Designing an antibody against an HNHc domain protein

Our target is an HNHc domain containing protein. The site we are looking at joins a stretch of helix and loop near its N-terminus with its last helix and acidic tail.

Here is the target: MRKREKEYLSKVADIGCIICYRLGYAGTPAEIHHIRGLGLGMGVRNSHDNVIPLCPEHHRGTSAGYHGMGRKAWEKKHETTEQQLLEQVKEMLNDEEIESS

And here is the starting antibody Fv: VH: QVQLLESGGKLVKPGGSLRLSCAASGFTFSYREMIWIRQAPGKGLEWISYISPDGERIIYADSLMGRFTISRDNAKNSLYLQMNSLRTEDTAVYYCARNRFGGSRSRGTQGGFAHWGQGTLVTVSS VL: DIVMTQSPLSLPVTPGEPASISCRSSQSLLNSNGYNRLEWYLQKPGQSPQLLIYLASYRASGVPDRFSGSGSGTDFTLKISRVEAEDAGVYYCMQDLQFPLTFGGGTKVEIK

The predicted pose of the binder on its target:
């Protein structure tokens, strides 16, 4: 994996779980989730920009997790989409660079 | 560019009510948590309330004693503070603020408030 | 509640000279990830507060490098290496480790 790609994934992970953040709990430790709902298919596994951070509960949990519920039920429960969450992550990372420089 | 604009501050009598607004632009309002901070004339800064991006988690300073209500309308990019049973000690400039995103994995809030409105003055006097 | 205590309360400074402001917290501000949850703000006369330093030691965007933050745990310092006229105002420290968020009482920096 390229240095730039490792740095991007690290920045995404540093956000913490994006679902927890929306609920008011900033900084919950997160795993990297590769977006499936962009229509990119299985051949786009190298796109490191198409990732969002989810804690184990919201990523893999049975009652609130993406893999536990499936995408459609998960998006309904959390009242958002993978695409919207990706856009939020990217906007927040852009704000951090401006505010930190 | 990020802009926050408070409005609604005016002179009110003790026991009265007032609603403050904060109009947000230059960012996606629904993505960000918001706060109110106040400053009495000649005094320091006091945090008074917090609201999560989805509006479900709300926290107040104990000094408000249940008299104020924070809310948001994400469709209108607006934050509100409903103030009831106003007292002379509520006289202050009221600021809305947005946290900078901190790259920390902590349980705390973000790393400070990089964006503040200009403030709106509330005067509570008989 | 975490009590934030600043000193001095007032700091007259000659232009071009250094200035140093202390902030102490009633408990450690170090979070589980090793960051000190301490910010510094400057409020110039007639203006809204502006963020200078976040997480104890990182300068916010657009803040000159004459400003530096240091310290850890309960003892924090803001330094201005060479004070300029535009640095006059009230400096506040704030902790955001836990609710309620709390500010120091302020340090008024005056240019002599």
């Amino acid at each position: 994996m390229r240095k730039r790609e490792k740095e991007y994934l690290s920045k995404v992970a540093d956000i913490g779980c994006i679902i927890c953040y929306r609920l008011g709990y900033a900084g919950t430790p997160a795993e990297i989730h590769h977006i499936r709902g962009l229509g990119l298919g299985m051949g786009v596994r190298n796109s490191h920009d198409n990732v969002i951070p989810l804690c184990p509960e919201h990523h893999r949990g049975t009652s609130a997790g993406y893999h536990g519920m499936g995408r459609k039920a998960w998006e309904k429960k959390h009242e958002t989409t993978e695409q919207q969450l990706l856009e939020q992550v990217k906007e927040m990372l852009n704000d951090e660079e401006i505010e930190s420089s | 560019q990020v802009q926050l604009l408070e409005s609604g501050g005016k002179l009110v009598k003790p026991g009265g009510s007032l609603r403050l607004s904060c109009a947000a632009s230059g960012f996606t309002f629904s993505y960000r948590e918001m706060i109110w901070i106040r400053q009495a004339p000649g005094k320091g800064l006091e945090w008074i309330s917090y609201i999560s991006p989805d509006g479900e988690r709300i926290i107040y300073a104990d000094s408000l004693m249940g008299r104020f209500t924070i809310s948001r309308d994400n469709a209108k990019n607006s934050l509100y503070l409903q103030m009831n049973s106003l007292r002379t000690e509520d006289t202050a400039v009221y600021y809305c603020a947005r946290n900078r995103f901190g790259g920390s994995r902590s349980r705390g809030t973000q790393g400070g408030f990089a964006h503040w409105g200009q403030g709106t003055l509330v005067t509570v006097s008989s | 509640d975490i009590v934030m205590t600043q000193s001095p309360l007032s700091l007259p400074v000659t232009p071009g000279e250094p200035a140093s402001i202390s902030c102490r917290s009633s408990q450690s501000l170090l979070n589980s990830n090793g960051y000190n949850r301490l910010e510094w703000y400057l409020q110039k006369p007639g203006q809204s507060p502006q963020l200078l330093i976040y997480l104890a030691s990182y300068r916010a965007s657009g803040v000159p490098d004459r400003f530096s933050g240091s310290g850890s745990g309960t003892d924090f310092t803001l330094k201005i290496s060479r004070v300029e006229a535009e640095d006059a105002g009230v400096y506040y420290c704030m902790q955001d480790l836990q609710f309620p968020l709390t500010f120091g009482g302020g340090t008024k920096v005056e240019i002599k």

Every structure and outcome here is computed, and none is measured. Antibody residues carry HC or LC, for heavy or light chain, and unmarked residues are the target's. Numbering is sequential along each chain. Each variant is built on and compared with the best design so far, the reference.

1. We begin with HC D54E, F101L, G103S and A114D, and the variant ranks far lower. In the reference, HC Asp54 in CDR-H2 makes a backbone hydrogen bond with Arg22, and HC Phe101 in CDR-H3 rests on hydrophobic Ile15 and Met92. The other two positions contribute little contact. The variant cannot be placed reliably, and we cannot single out a cause.

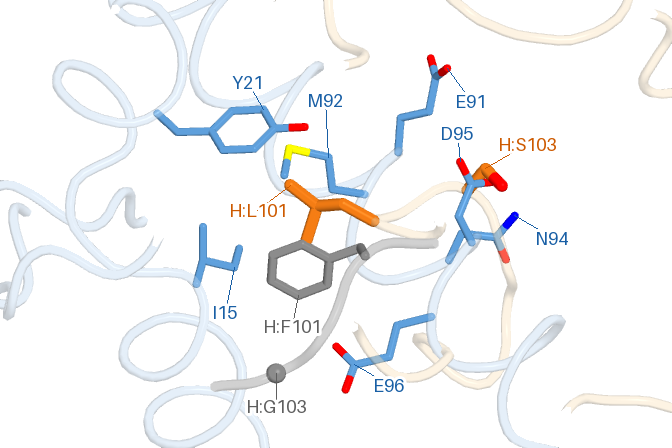
HC F101L and G103S are overlaid on the reference pose near Ile15, Met92 and Glu96, with old side chains gray, new ones orange and target residues blue. The close-ups each come from a single predicted structure, whose polar contacts are dashed; the text follows the consensus of the predictions, so the two can differ.

2. With HC Y31D and R105G, computed binding goes down sharply. HC Tyr31 in CDR-H1 lies against Gln88 and Glu91, while HC Arg105 in CDR-H3 only grazes Gly27. Replacing a ring with an acid beside Glu91 may be unfavorable, but the substitutions come together and the new pose is uncertain.

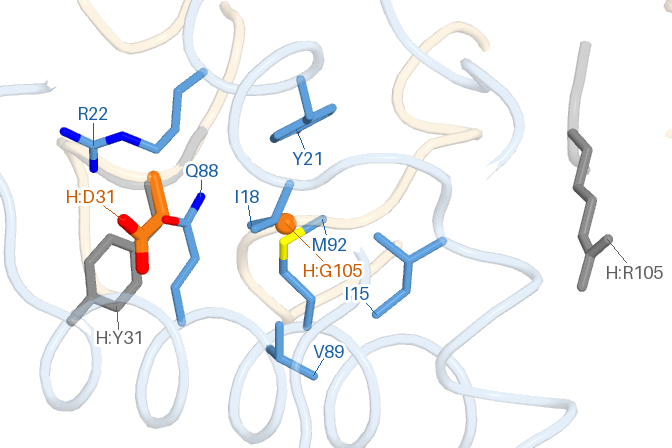
HC Y31D and R105G are overlaid on the reference pose, with Tyr21, Arg22 and Gln88.

3. HC R98Y alone is predicted to destabilize the complex greatly. The CDR-H3 arginine forms a salt bridge with Asp95, which neutral tyrosine cannot do. That loss probably explains why no dependable pose emerges.

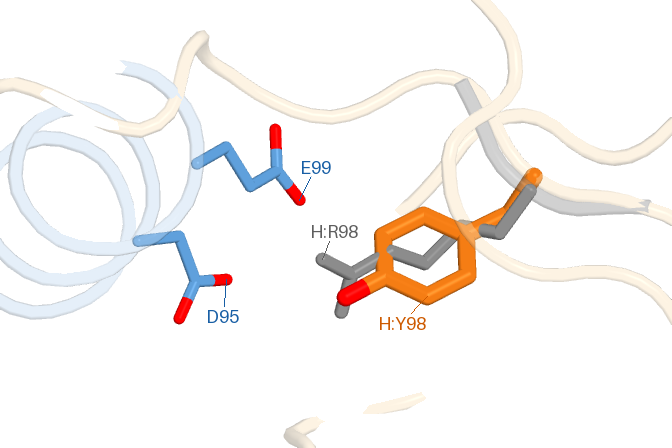
HC R98Y is overlaid on the reference pose beside Asp95 and Glu99.

4. Next is HC P53L, which ranks far worse. The compact CDR-H2 proline sits against Tyr21 and Arg22. Leucine may be too bulky here, although the modelled complex is too uncertain to show a clash.

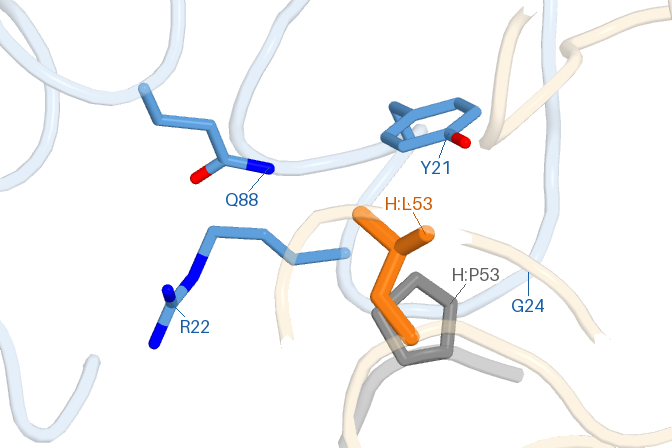
HC P53L is overlaid on the reference pose beside Tyr21 and Arg22.

5. HC Y31F ranks higher and becomes the reference. Phenylalanine keeps the backbone hydrogen bond to Gln88 and the contacts with Gln88 and Glu91, and it adds Glu87. Without its hydroxyl, the ring may lie more comfortably along the carbon portions of these helix side chains.

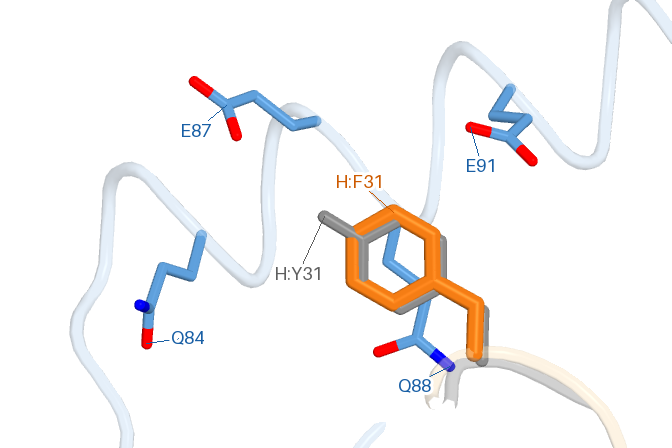
HC Y31F is shown with Glu87, Gln88 and Glu91.

6. When we pair HC D54N with R107G, computed binding goes up greatly, and both are carried forward. HC Asn54 retains the backbone bond with Arg22 and now nestles against Arg22 and Leu23. In CDR-H3, HC position 107 trades a faint touch on Asp14 for one on Gly27. The neutral amide may pack better, or glycine may relax its loop; we cannot separate the two.

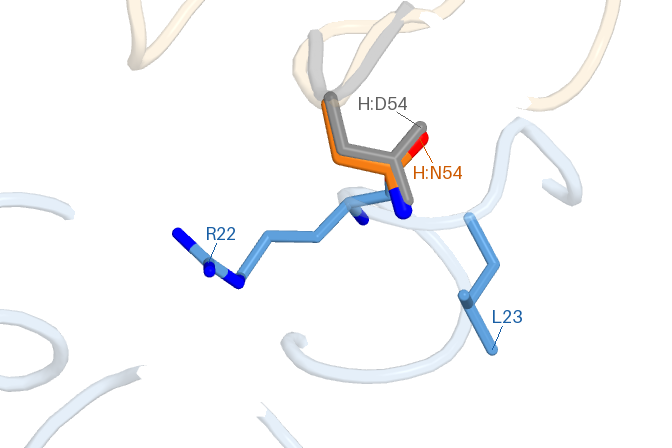
HC D54N is shown with Arg22 and Leu23.

7. HC F31L ranks far lower. The ring that covers Glu87, Gln88 and Glu91 is gone, and no trustworthy pose remains. Leucine is hydrophobic too, so this surface seems to need a broad, flat side chain.

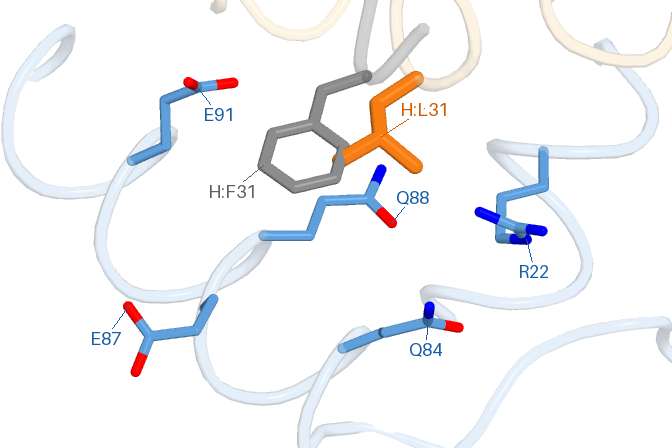
HC F31L appears beside Glu87, Gln88 and Glu91.

8. Together, HC F31R, R32L, R57E and G103Q are predicted to destabilize the complex severely. Besides the ring, we remove HC Arg32, which pairs with Asp95, and HC Arg57, which bonds to the Gly24 backbone and leans on Tyr25. HC Gly103 only brushes the target. Any of these substitutions could matter, and the new contacts cannot be assigned.

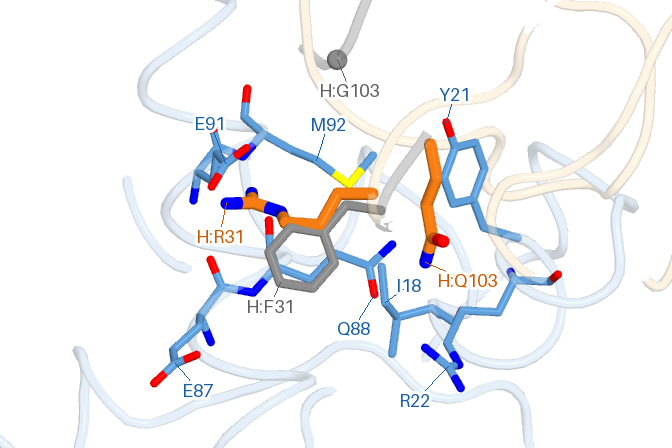
HC F31R and G103Q are overlaid on the reference pose, with Tyr21, Gln88 and Glu91.

9. HC F101Y leaves computed binding essentially unchanged, so we keep phenylalanine. Both rings contact Ile15 and Met92, and the hydroxyl appears to be tolerated without adding anything.

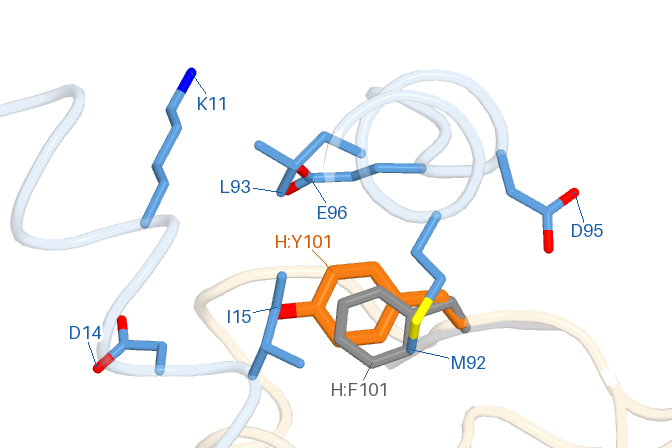
HC F101Y is shown with Ile15 and Met92.

10. HC G102R is predicted to stabilize the complex and joins the reference. The glycine has no consistent contact, and arginine merely skims Glu97. The gains lie elsewhere: HC Arg32 hydrogen bonds to Tyr21, and HC Arg100 meets Asp95 and bonds to its backbone. Perhaps the added charge, or a stiffer backbone, settles CDR-H3 against the acidic tail.

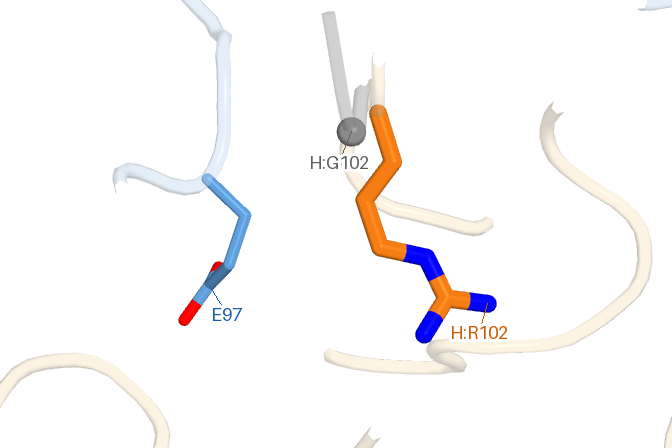
HC G102R appears beside Glu97.

11. Now take HC F27L, F101M and G107I with LC Y54T: the variant ranks far worse. The pose moves, and HC Met101 keeps only Met92, losing Ile15, Glu96 and backbone bonds to Asp95 and Glu97. In the framework, LC Thr54 gives up the tyrosine's contacts with Glu97 and Ile98. HC Leu27 presses closer to Glu91, while HC Ile107 holds nothing. Losing the rings that face the tail is a plausible cause, though neither is isolated.

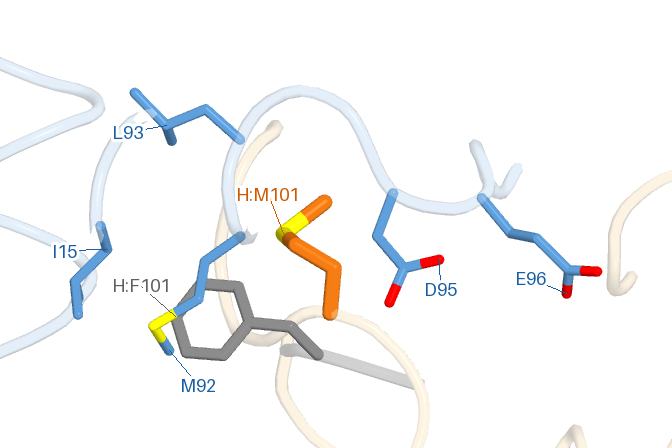
HC F101M is shown with Ile15, Met92 and Glu96.

12. The combination of HC P53A, N54T and S104I with LC Y58R ranks better, and we keep all four. HC Ala53 loses Tyr21 but retains Arg22, while HC Thr54 lets go of Leu23 and adds a hydrogen bond to the Arg22 backbone. HC Ile104 keeps the serine's backbone pairing with Asp14 and adds packing there. LC Arg58 in CDR-L2 lies against Glu99 as tyrosine does, now with complementary charge. Nearby, HC Arg105 gains a bond to Ser10. The credit belongs to the group.

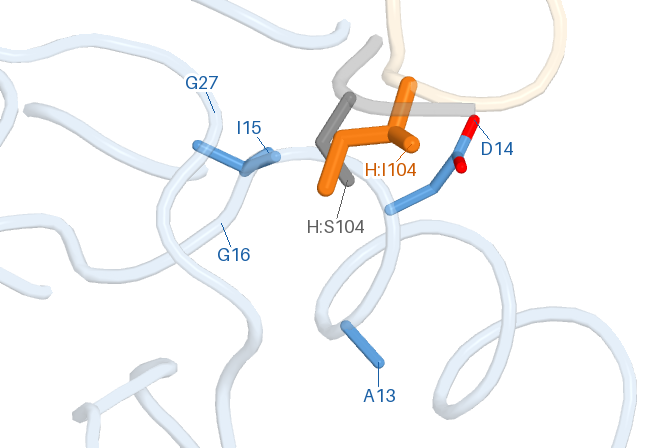
HC S104I is shown with Asp14 and Gly27.

13. For HC R57K, R100K and G103H plus LC R59Y, computed binding goes down steeply. HC Lys57 loses Tyr25, and HC Lys100 loses the Glu97 salt bridge and the bond to Glu96. LC Tyr59 drops the bonds to Ser100 and Ser101. New contacts from HC His103 to Asp14, Ile98 and Glu99 do not compensate. The lysines preserve charge, so arginine's reach and broader hydrogen bonding may matter.

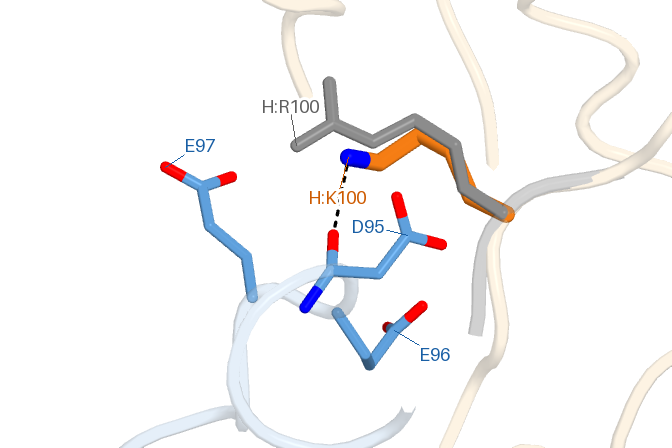
HC R100K is shown with Asp95, Glu96 and Glu97.

14. HC I104V with LC R58Y ranks lower. Valine preserves isoleucine's contacts with Asp14 and Gly27, but LC Tyr58 leaves Glu99, and HC Arg100 loses its bonds to the Asp95 and Glu96 backbones. That suggests a looser predicted hold on the tail, although valine could also contribute.

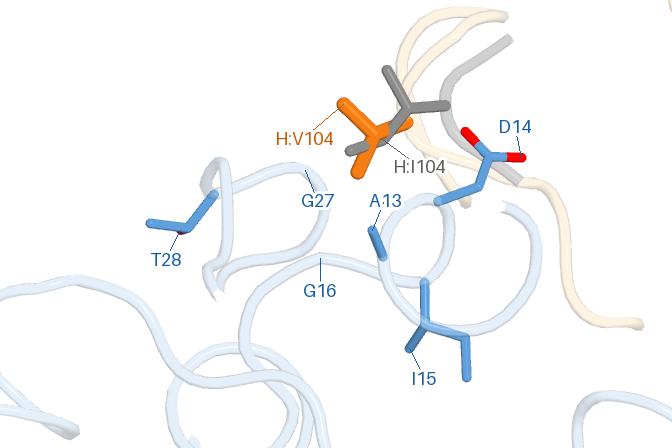
HC I104V appears beside Asp14 and Gly27.

15. Combining HC T28D, F31V and A114I with LC A60L is predicted to destabilize the complex strongly. HC Asp28 loses threonine's hydrogen bonds to Glu91 and brings a like charge near it. HC Val31 reaches only Gln88. LC Leu60 exchanges a backbone bond to Ser100 for contact with Glu99, and HC Ile114 has no lasting contact. The CDR-H1 losses are likely contributors, but none is tested alone.

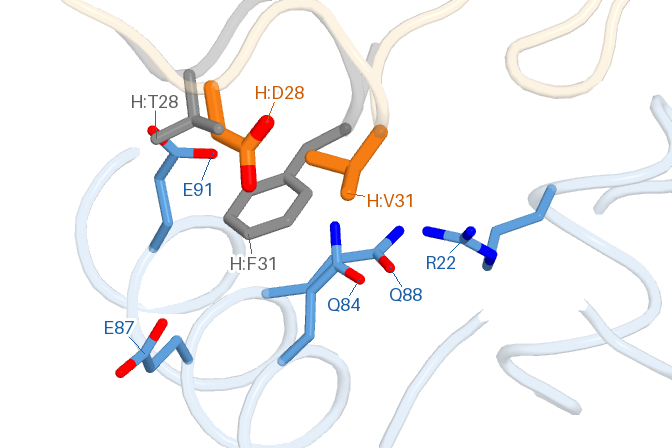
HC F31V and T28D are shown with Glu87, Gln88 and Glu91.

16. On its own, HC R105G ranks worse. In this reference, the arginine bonds to Ser10 and forms a salt bridge with Asp14; glycine does neither. The antibody shifts, and HC Arg100 leaves Asp95 and pairs with Glu99. HC Arg105 therefore seems to anchor this edge of the site.

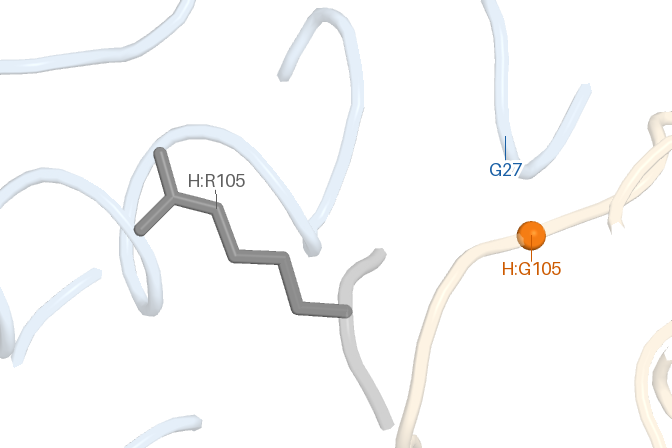
HC R105G is shown near Gly27, with the reference antibody overlaid on the variant's pose.

The best design overall is variant 12, which ranks far higher than the start and has a confidently predicted interface. It carries HC Y31F, P53A, D54T, G102R, S104I and R107G, with LC Y58R.

Here is its sequence: VH: QVQLLESGGKLVKPGGSLRLSCAASGFTFSFREMIWIRQAPGKGLEWISYISATGERIIYADSLMGRFTISRDNAKNSLYLQMNSLRTEDTAVYYCARNRFRGIRSGGTQGGFAHWGQGTLVTVSS VL: DIVMTQSPLSLPVTPGEPASISCRSSQSLLNSNGYNRLEWYLQKPGQSPQLLIYLASRRASGVPDRFSGSGSGTDFTLKISRVEAEDAGVYYCMQDLQFPLTFGGGTKVEIK

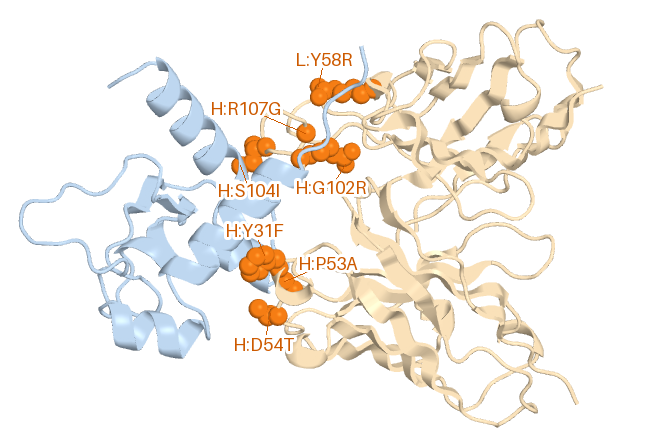
The whole final complex shows the target in pale blue, the antibody in pale orange and side chains that differ from the start as orange spheres.

So what does this target want? The predictions favor aromatic rings at two places: phenylalanine at HC 31, along Glu87, Gln88 and Glu91, and phenylalanine or tyrosine at HC 101, over Ile15 and Met92. They also favor arginines facing acids: HC 32 and 98 at Asp95, HC 100 and 102 at Glu97, HC 105 at Asp14, and probably LC 58 at Glu99.

More tentatively, since the evidence comes largely from grouped substitutions, they favor a compact residue at HC 53, neutral hydrogen bonders at HC 28 and 54, isoleucine at HC 104 and glycine at HC 107, while keeping HC Arg57, LC Tyr54 and LC Arg59. They argue against a nonaromatic residue at HC 31, bulk at HC 53, and removing the arginines that form salt bridges.